User: How can a nanobody grip a site that mixes oily side chains, which favor burial, with charges and backbone groups that need polar partners? The target is a nonstructural protein from unclassified Microviridae, possibly just one domain of it.

Target sequence: MKIFTVHDSKAEAYLPPFYMKTKGEALRAFETTVKDTNSQFNKYPHDYTLVELGNFDENSAAIVTHQAPLILANASEYIH

Starting nanobody: QVQLQESGGGLVQAGGSLRLSCAGSGRTSHIYLMAWFRQAPGKEREFVSSIQFFPETTVYRDSVKGRFTIARDNAANAVYLQMNSLKPEDTAVYYCAAKATGRKDYYWGQGTQVTVSS

The predicted pose of the binder on its target:
Amino acid sequence: MKIFTVHDSKAEAYLPPFYMKTKGEALRAFETTVKDTNSQFNKYPHDYTLVELGNFDENSAAIVTHQAPLILANASEYIH
Amino acid sequence: QVQLQESGGGLVQAGGSLRLSCAGSGRTSHIYLMAWFRQAPGKEREFVSSIQFFPETTVYRDSVKGRFTIARDNAANAVYLQMNSLKPEDTAVYYCAAKATGRKDYYWGQGTQVTVSS
């Protein structure tokens, strides 16, 4: 399982982390929420950045993080 | 600060339904989770249900699973709680609560009374 979160630059903090199998799944879920005109990601797209933190091994419960959060997308990339 | 306003409480017969609503106002831009708690007279406040906005995740107290549904109102930082198959033991004051990014504590509403008669 890969571990993701979203950075909220105005709060200077991260949302609770979540898992998905692939970064493609996380990117698709993020894009869907950004395109929802009622979401905060749509209203303030520059403030929200999807990042990948690392991996969680379901068999051993090991968590291995990247050296730094890997930036995947800023919400503004989906707003035209 | 964040203000939370509940609505939709009232008196209903057992087996009936109610919908509670909660709307947030004020500095709501950082709310990522909203929840319902309840407190019956002489009892501690207990968790009922929550919804995290992204990724969307719902949690229910076991005693309400299959009867209650939490969902987002797409118009704002607002949620509702659909309560079906109500039982007298569901009688309580229901409180809306919210969490914001970077803060530890819940914001709380004032509560709305739900009374389920036999």

Expert: It has to match shape and polarity across helices, strands and loops. The structures and outcomes here are computed, with each substitution judged from a modelled interface rather than measured. Numbering runs sequentially along each chain, without an antibody scheme. The best design so far serves as the parent sequence.

User: Relative to the starting nanobody, is the S29Q variant a tighter or a looser binder?

Expert: Tighter, by prediction, so S29Q is carried forward. In CDR1, serine and glutamine both rest against target Y44 and hydrogen-bond to target Y48 through the backbone. These unchanged contacts do not explain the gain.

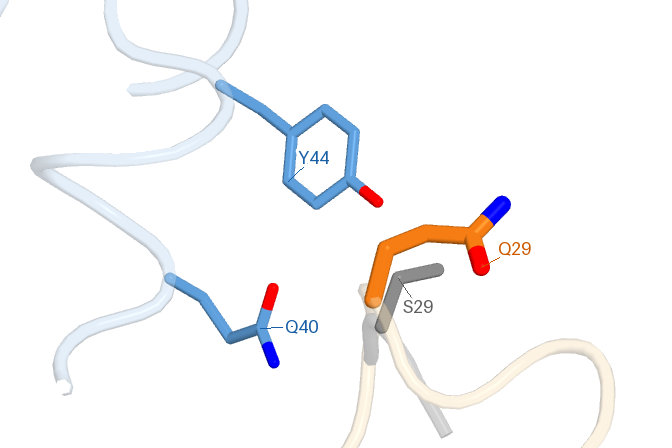
S29Q near target Q40 and Y44, with the old side chain gray, the new one orange and target residues blue. Only one of the repeated predictions is pictured each time, with dashes for its possible hydrogen bonds; a bond that most other predictions lack is treated as absent in the text.

User: Does T101D bind less or more avidly than the parent sequence?

Expert: Less avidly, in the model. This CDR3 threonine nestles among target D8, A11, A13, Y14 and L15. Aspartate touches only D8, and the neighboring negative charges probably repel.

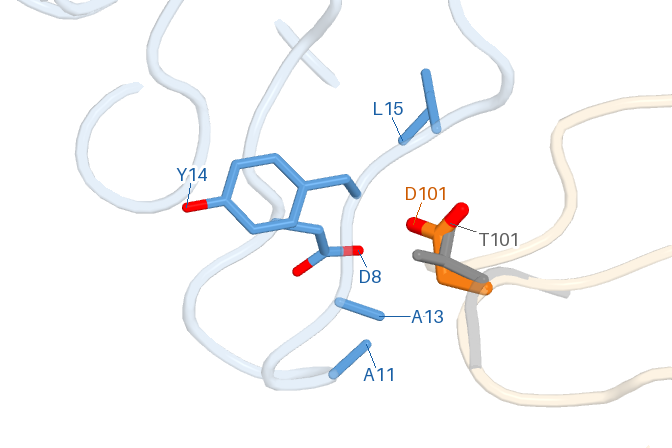
T101D with target D8, A11, A13, Y14 and L15.

User: Would Y32F leave the nanobody binding any differently?

Expert: No, predicted binding is essentially the same, and the parent keeps tyrosine. Either ring at this CDR1 position lies against target L15 and P16, suggesting that the hydroxyl adds little.

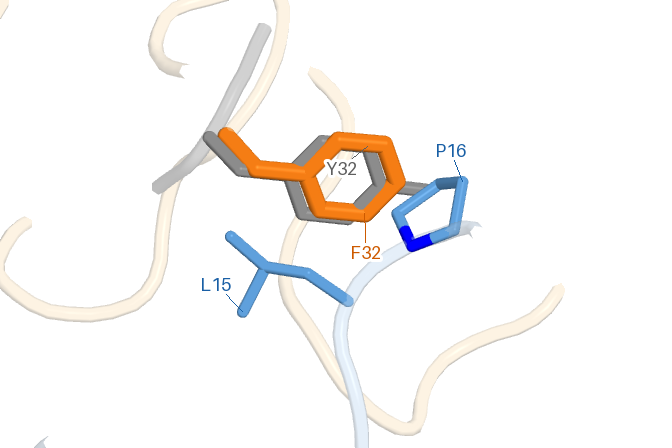
Y32F beside target L15 and P16.

User: Is the F54Y variant tighter or looser?

Expert: Looser, as modelled. In CDR2, F54 sits in a largely hydrophobic pocket formed by target V6, F18, A29, F30, T33 and F41. Tyrosine hydrogen-bonds to the F30 backbone but loses A29, while binder Y32 loses target L15. The new bond may not repay the cost of accommodating a hydroxyl.

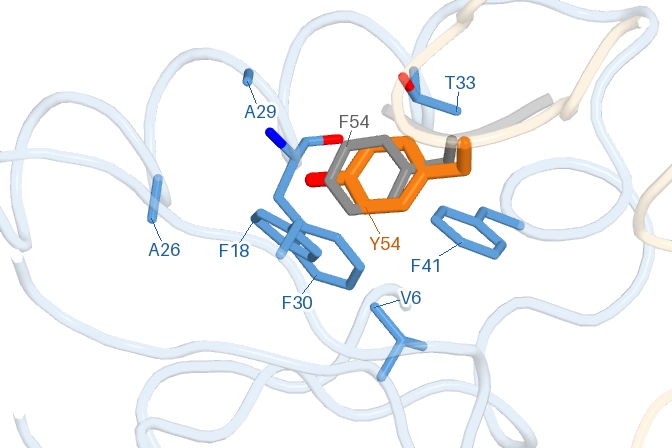
F54Y among target V6, F18, A29, F30, T33 and F41.

User: Does H30Y bind less or more avidly?

Expert: Less avidly, the prediction says. The CDR1 histidine hydrogen-bonds to target D8 and touches K10 and A11. Tyrosine touches those same residues without the bond, and binder T101 loses target Y14. Contact alone seems a poor replacement for satisfying the carboxylate.

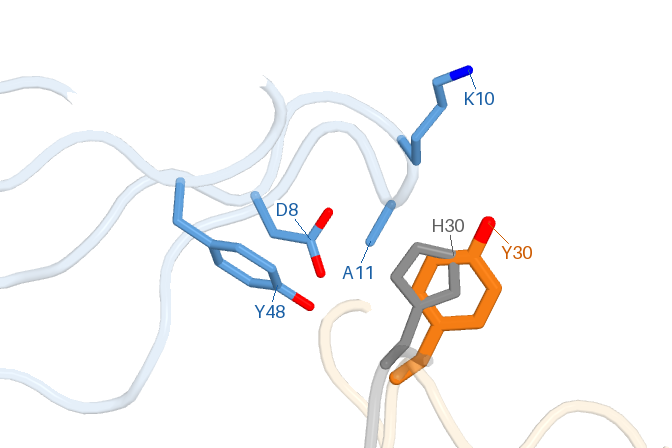
H30Y near target D8, K10 and A11.

User: Would F54V change binding?

Expert: Yes, it is predicted to bind much more weakly. The model finds no reliable placement for this variant, so its contacts are unknown. Valine is presumably too small for the pocket that phenylalanine fills.

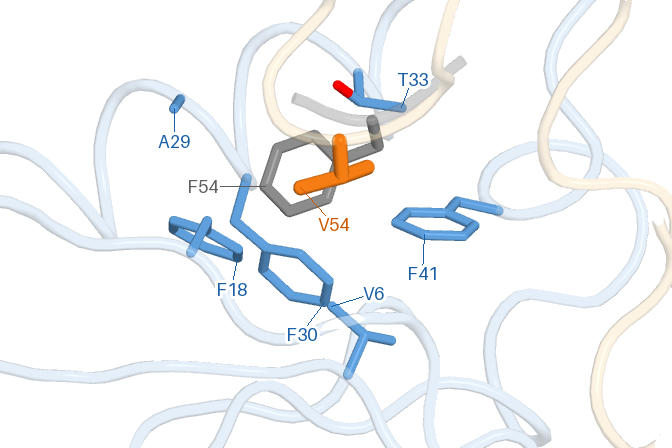
F54V with target V6, F18, F30 and F41.

User: Is Y32G a tighter or a looser binder than the parent?

Expert: Far looser, by prediction. Glycine has no stable contact with the target, whereas the ring covers its L15 and P16. Binder Q52 and F54 pick up P16 and L15 respectively, apparently without compensating. Binder N74 also trades its backbone hydrogen bond to target N38 for simple contact, and binder T101 loses target A11.

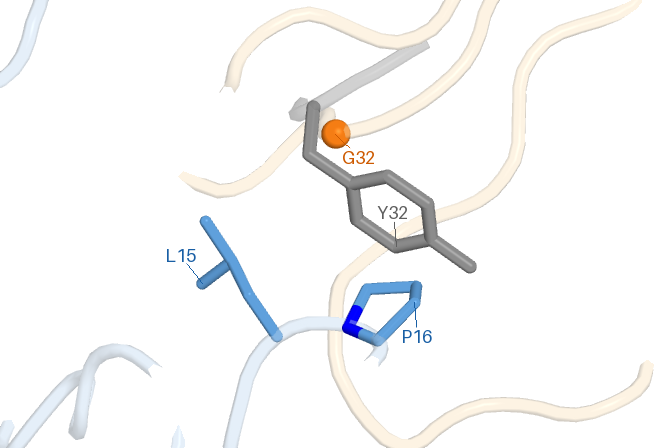
Y32G beside target L15 and P16.

User: Does T28L bind less or more avidly?

Expert: About equally, in the model, so threonine stays. Both side chains only graze target Q40 from CDR1, which probably leaves leucine little surface to bury.

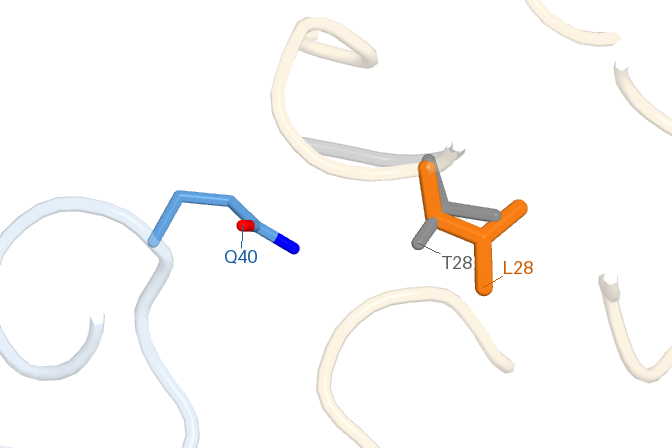
T28L near target Q40.

User: Would F54I make any difference to binding?

Expert: Yes, computed binding is much weaker. The variant cannot be placed on the target with confidence. Isoleucine is hydrophobic and larger than valine, so the pocket seems to call for the size or flat shape of a ring.

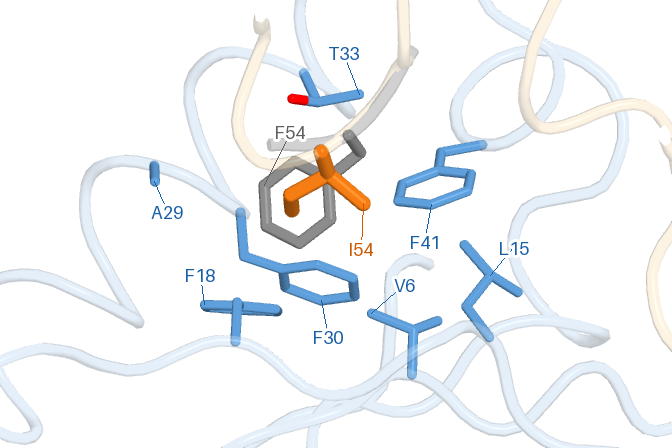
F54I with target V6, L15, F18, F30 and F41.

User: Is the Q52R variant tighter or looser?

Expert: Tighter, as predicted, and Q52R joins S29Q in the parent sequence. The CDR2 glutamine only brushes target P16, while arginine lies against it and hydrogen-bonds to its backbone. A long side chain tipped with donors plausibly suits proline, offering contact for the ring and a partner for the carbonyl.

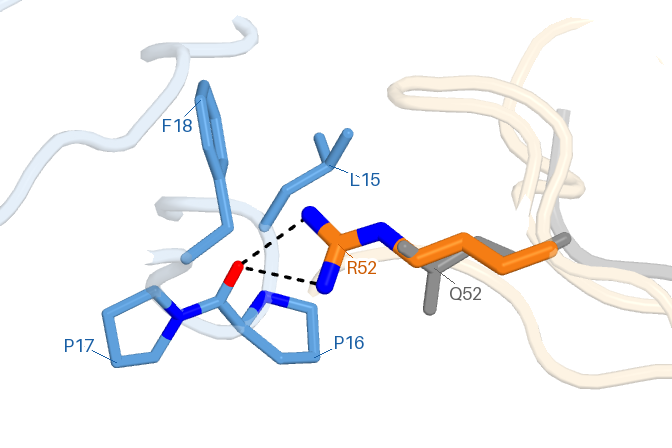
Q52R beside target L15, P16, P17 and F18.

User: Does Y32T bind less or more avidly than this parent?

Expert: Much less avidly, according to the model. Threonine keeps target L15 but loses P16, even though binder R52 gains a hydrogen bond to the backbone of target P17. It is probably too short to span the patch that tyrosine covers.

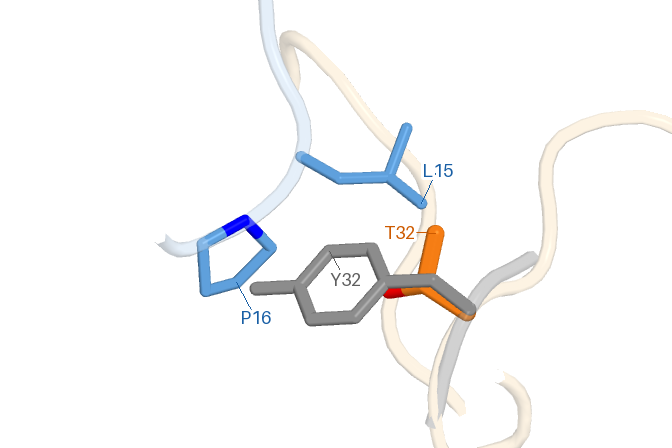
Y32T next to target L15 and P16.

User: Would Y32E alter binding?

Expert: Yes, it is expected to be much weaker. Glutamate keeps target P16 but loses L15. Binder R52 also loses its bond to the P16 backbone, and binder H30 loses target A11. A carboxylate likely makes a poor cover for this nonpolar patch.

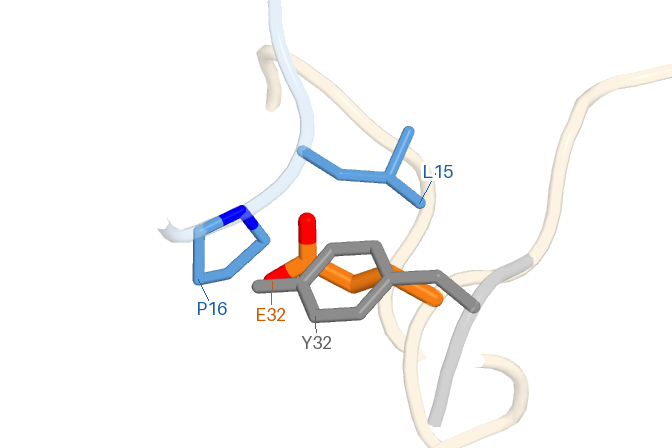
Y32E with target L15 and P16.

User: Is T101K tighter or looser than the parent?

Expert: Far looser, as computed. Lysine forms a salt bridge with target D8 and still touches L15, but gives up threonine's contacts with A11, A13 and Y14. Since both charges fare worse here, a compact, neutral fit appears to matter more than pairing with D8.

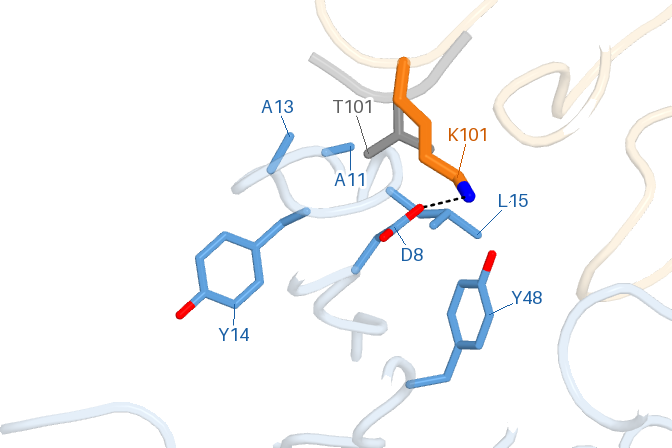
T101K among target D8, A11, A13, Y14 and L15.

User: Does H30S bind less or more avidly?

Expert: More avidly, by prediction, so H30S enters the parent sequence. Serine keeps the hydrogen bond to target D8 while shedding histidine's contacts with K10 and A11. Binder Q29 now touches target K10 and hydrogen-bonds to D47, and binder T28 gains a backbone hydrogen bond to target Q40. The smaller residue may let CDR1 settle more snugly while preserving the bond that tyrosine loses.

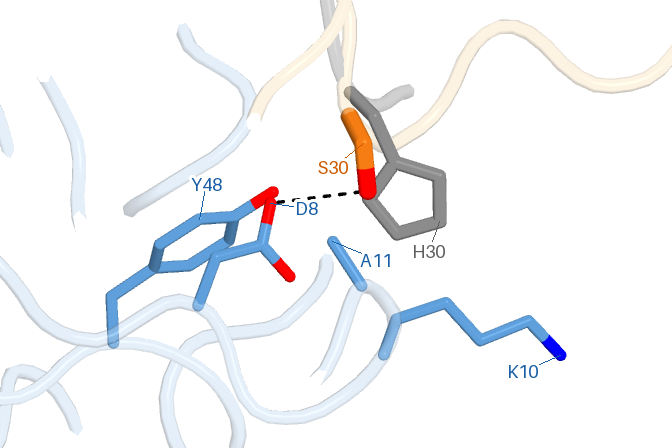
H30S near target D8, K10, A11 and Y48.

User: Would F54R leave this parent binding any differently?

Expert: Yes, much more weakly, in the prediction. No dependable binding geometry emerges. Replacing phenylalanine with arginine would put a charge in the target's oily pocket, a likely reason for the loss.

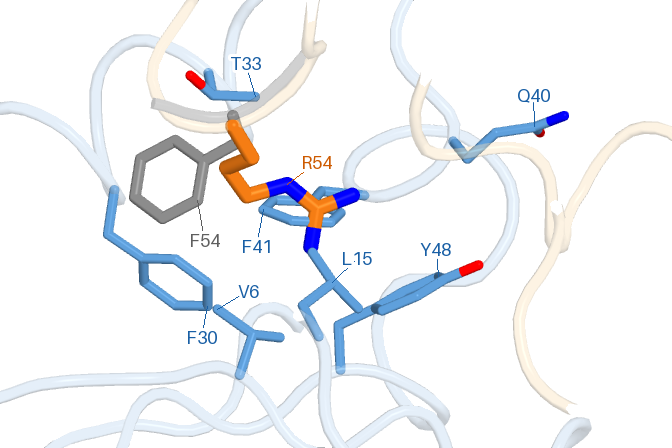
F54R laid onto the parent's pose, with target V6, L15, F30, T33 and F41.

User: With Q52R and H30S now present, is F54V tighter or looser than the parent?

Expert: Far looser, again as a prediction. This time the variant can be placed, with valine touching target T33 and F41 but missing V6, F18, A29 and F30. Binder Q29 gains a hydrogen bond to target Y48, and binder P55 reaches target M20. However, binder R52 no longer rests on target P16, binder R72 loses its bond to the target N38 backbone, and binder T101 loses its bond to target D8. The improvements elsewhere do not seem to make up for an underfilled pocket.

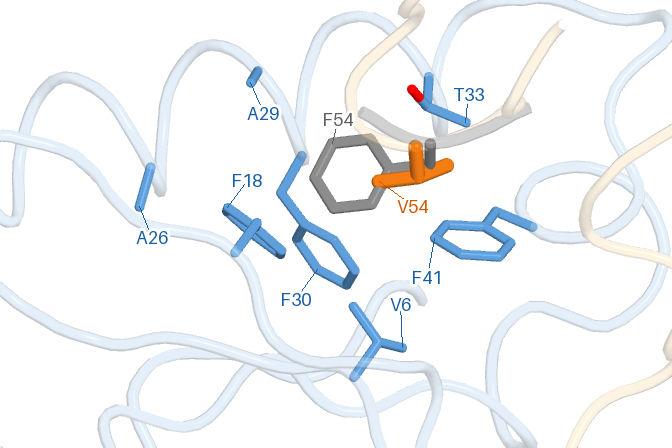
F54V among target V6, F18, A29, F30, T33 and F41.

User: Which design comes out best overall?

Expert: The S29Q/H30S/Q52R variant, which has a confidently modelled interface and is predicted to bind far better than the starting nanobody.

Final sequence: QVQLQESGGGLVQAGGSLRLSCAGSGRTQSIYLMAWFRQAPGKEREFVSSIRFFPETTVYRDSVKGRFTIARDNAANAVYLQMNSLKPEDTAVYYCAAKATGRKDYYWGQGTQVTVSS

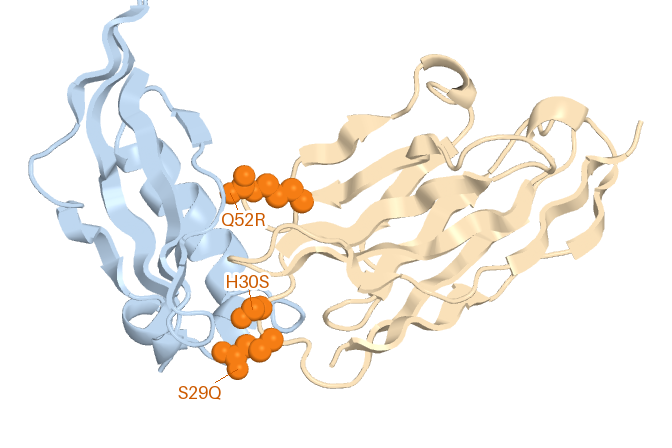
The final complex, with the target pale blue, the binder pale orange and the S29Q/H30S/Q52R side chains as orange spheres.

User: What does this target want from a binder?

Expert: The predictions favor aromatic anchors supported by well-placed hydrogen bonds. Binder position 54 does best with phenylalanine in the pocket around target F18, F30 and F41. Position 32 wants a ring, tyrosine or phenylalanine, across target L15 and P16. Compact, neutral threonine suits position 101, beside target D8 and A11.

Around these, the predictions favor serine at binder position 30 bonding to target D8, arginine at 52 reaching the target P16 backbone, and glutamine at 29 near target Y44 and D47. Position 28 appears tolerant, though only leucine is tried. Framework R72 and N74 bond to target N38, but their importance is untested.

The changes to avoid are smaller aliphatic residues, a charge or an added hydroxyl at binder position 54, removal of the ring at 32, either charge at 101, and a bulky residue at 30 that gives up the bond to target D8.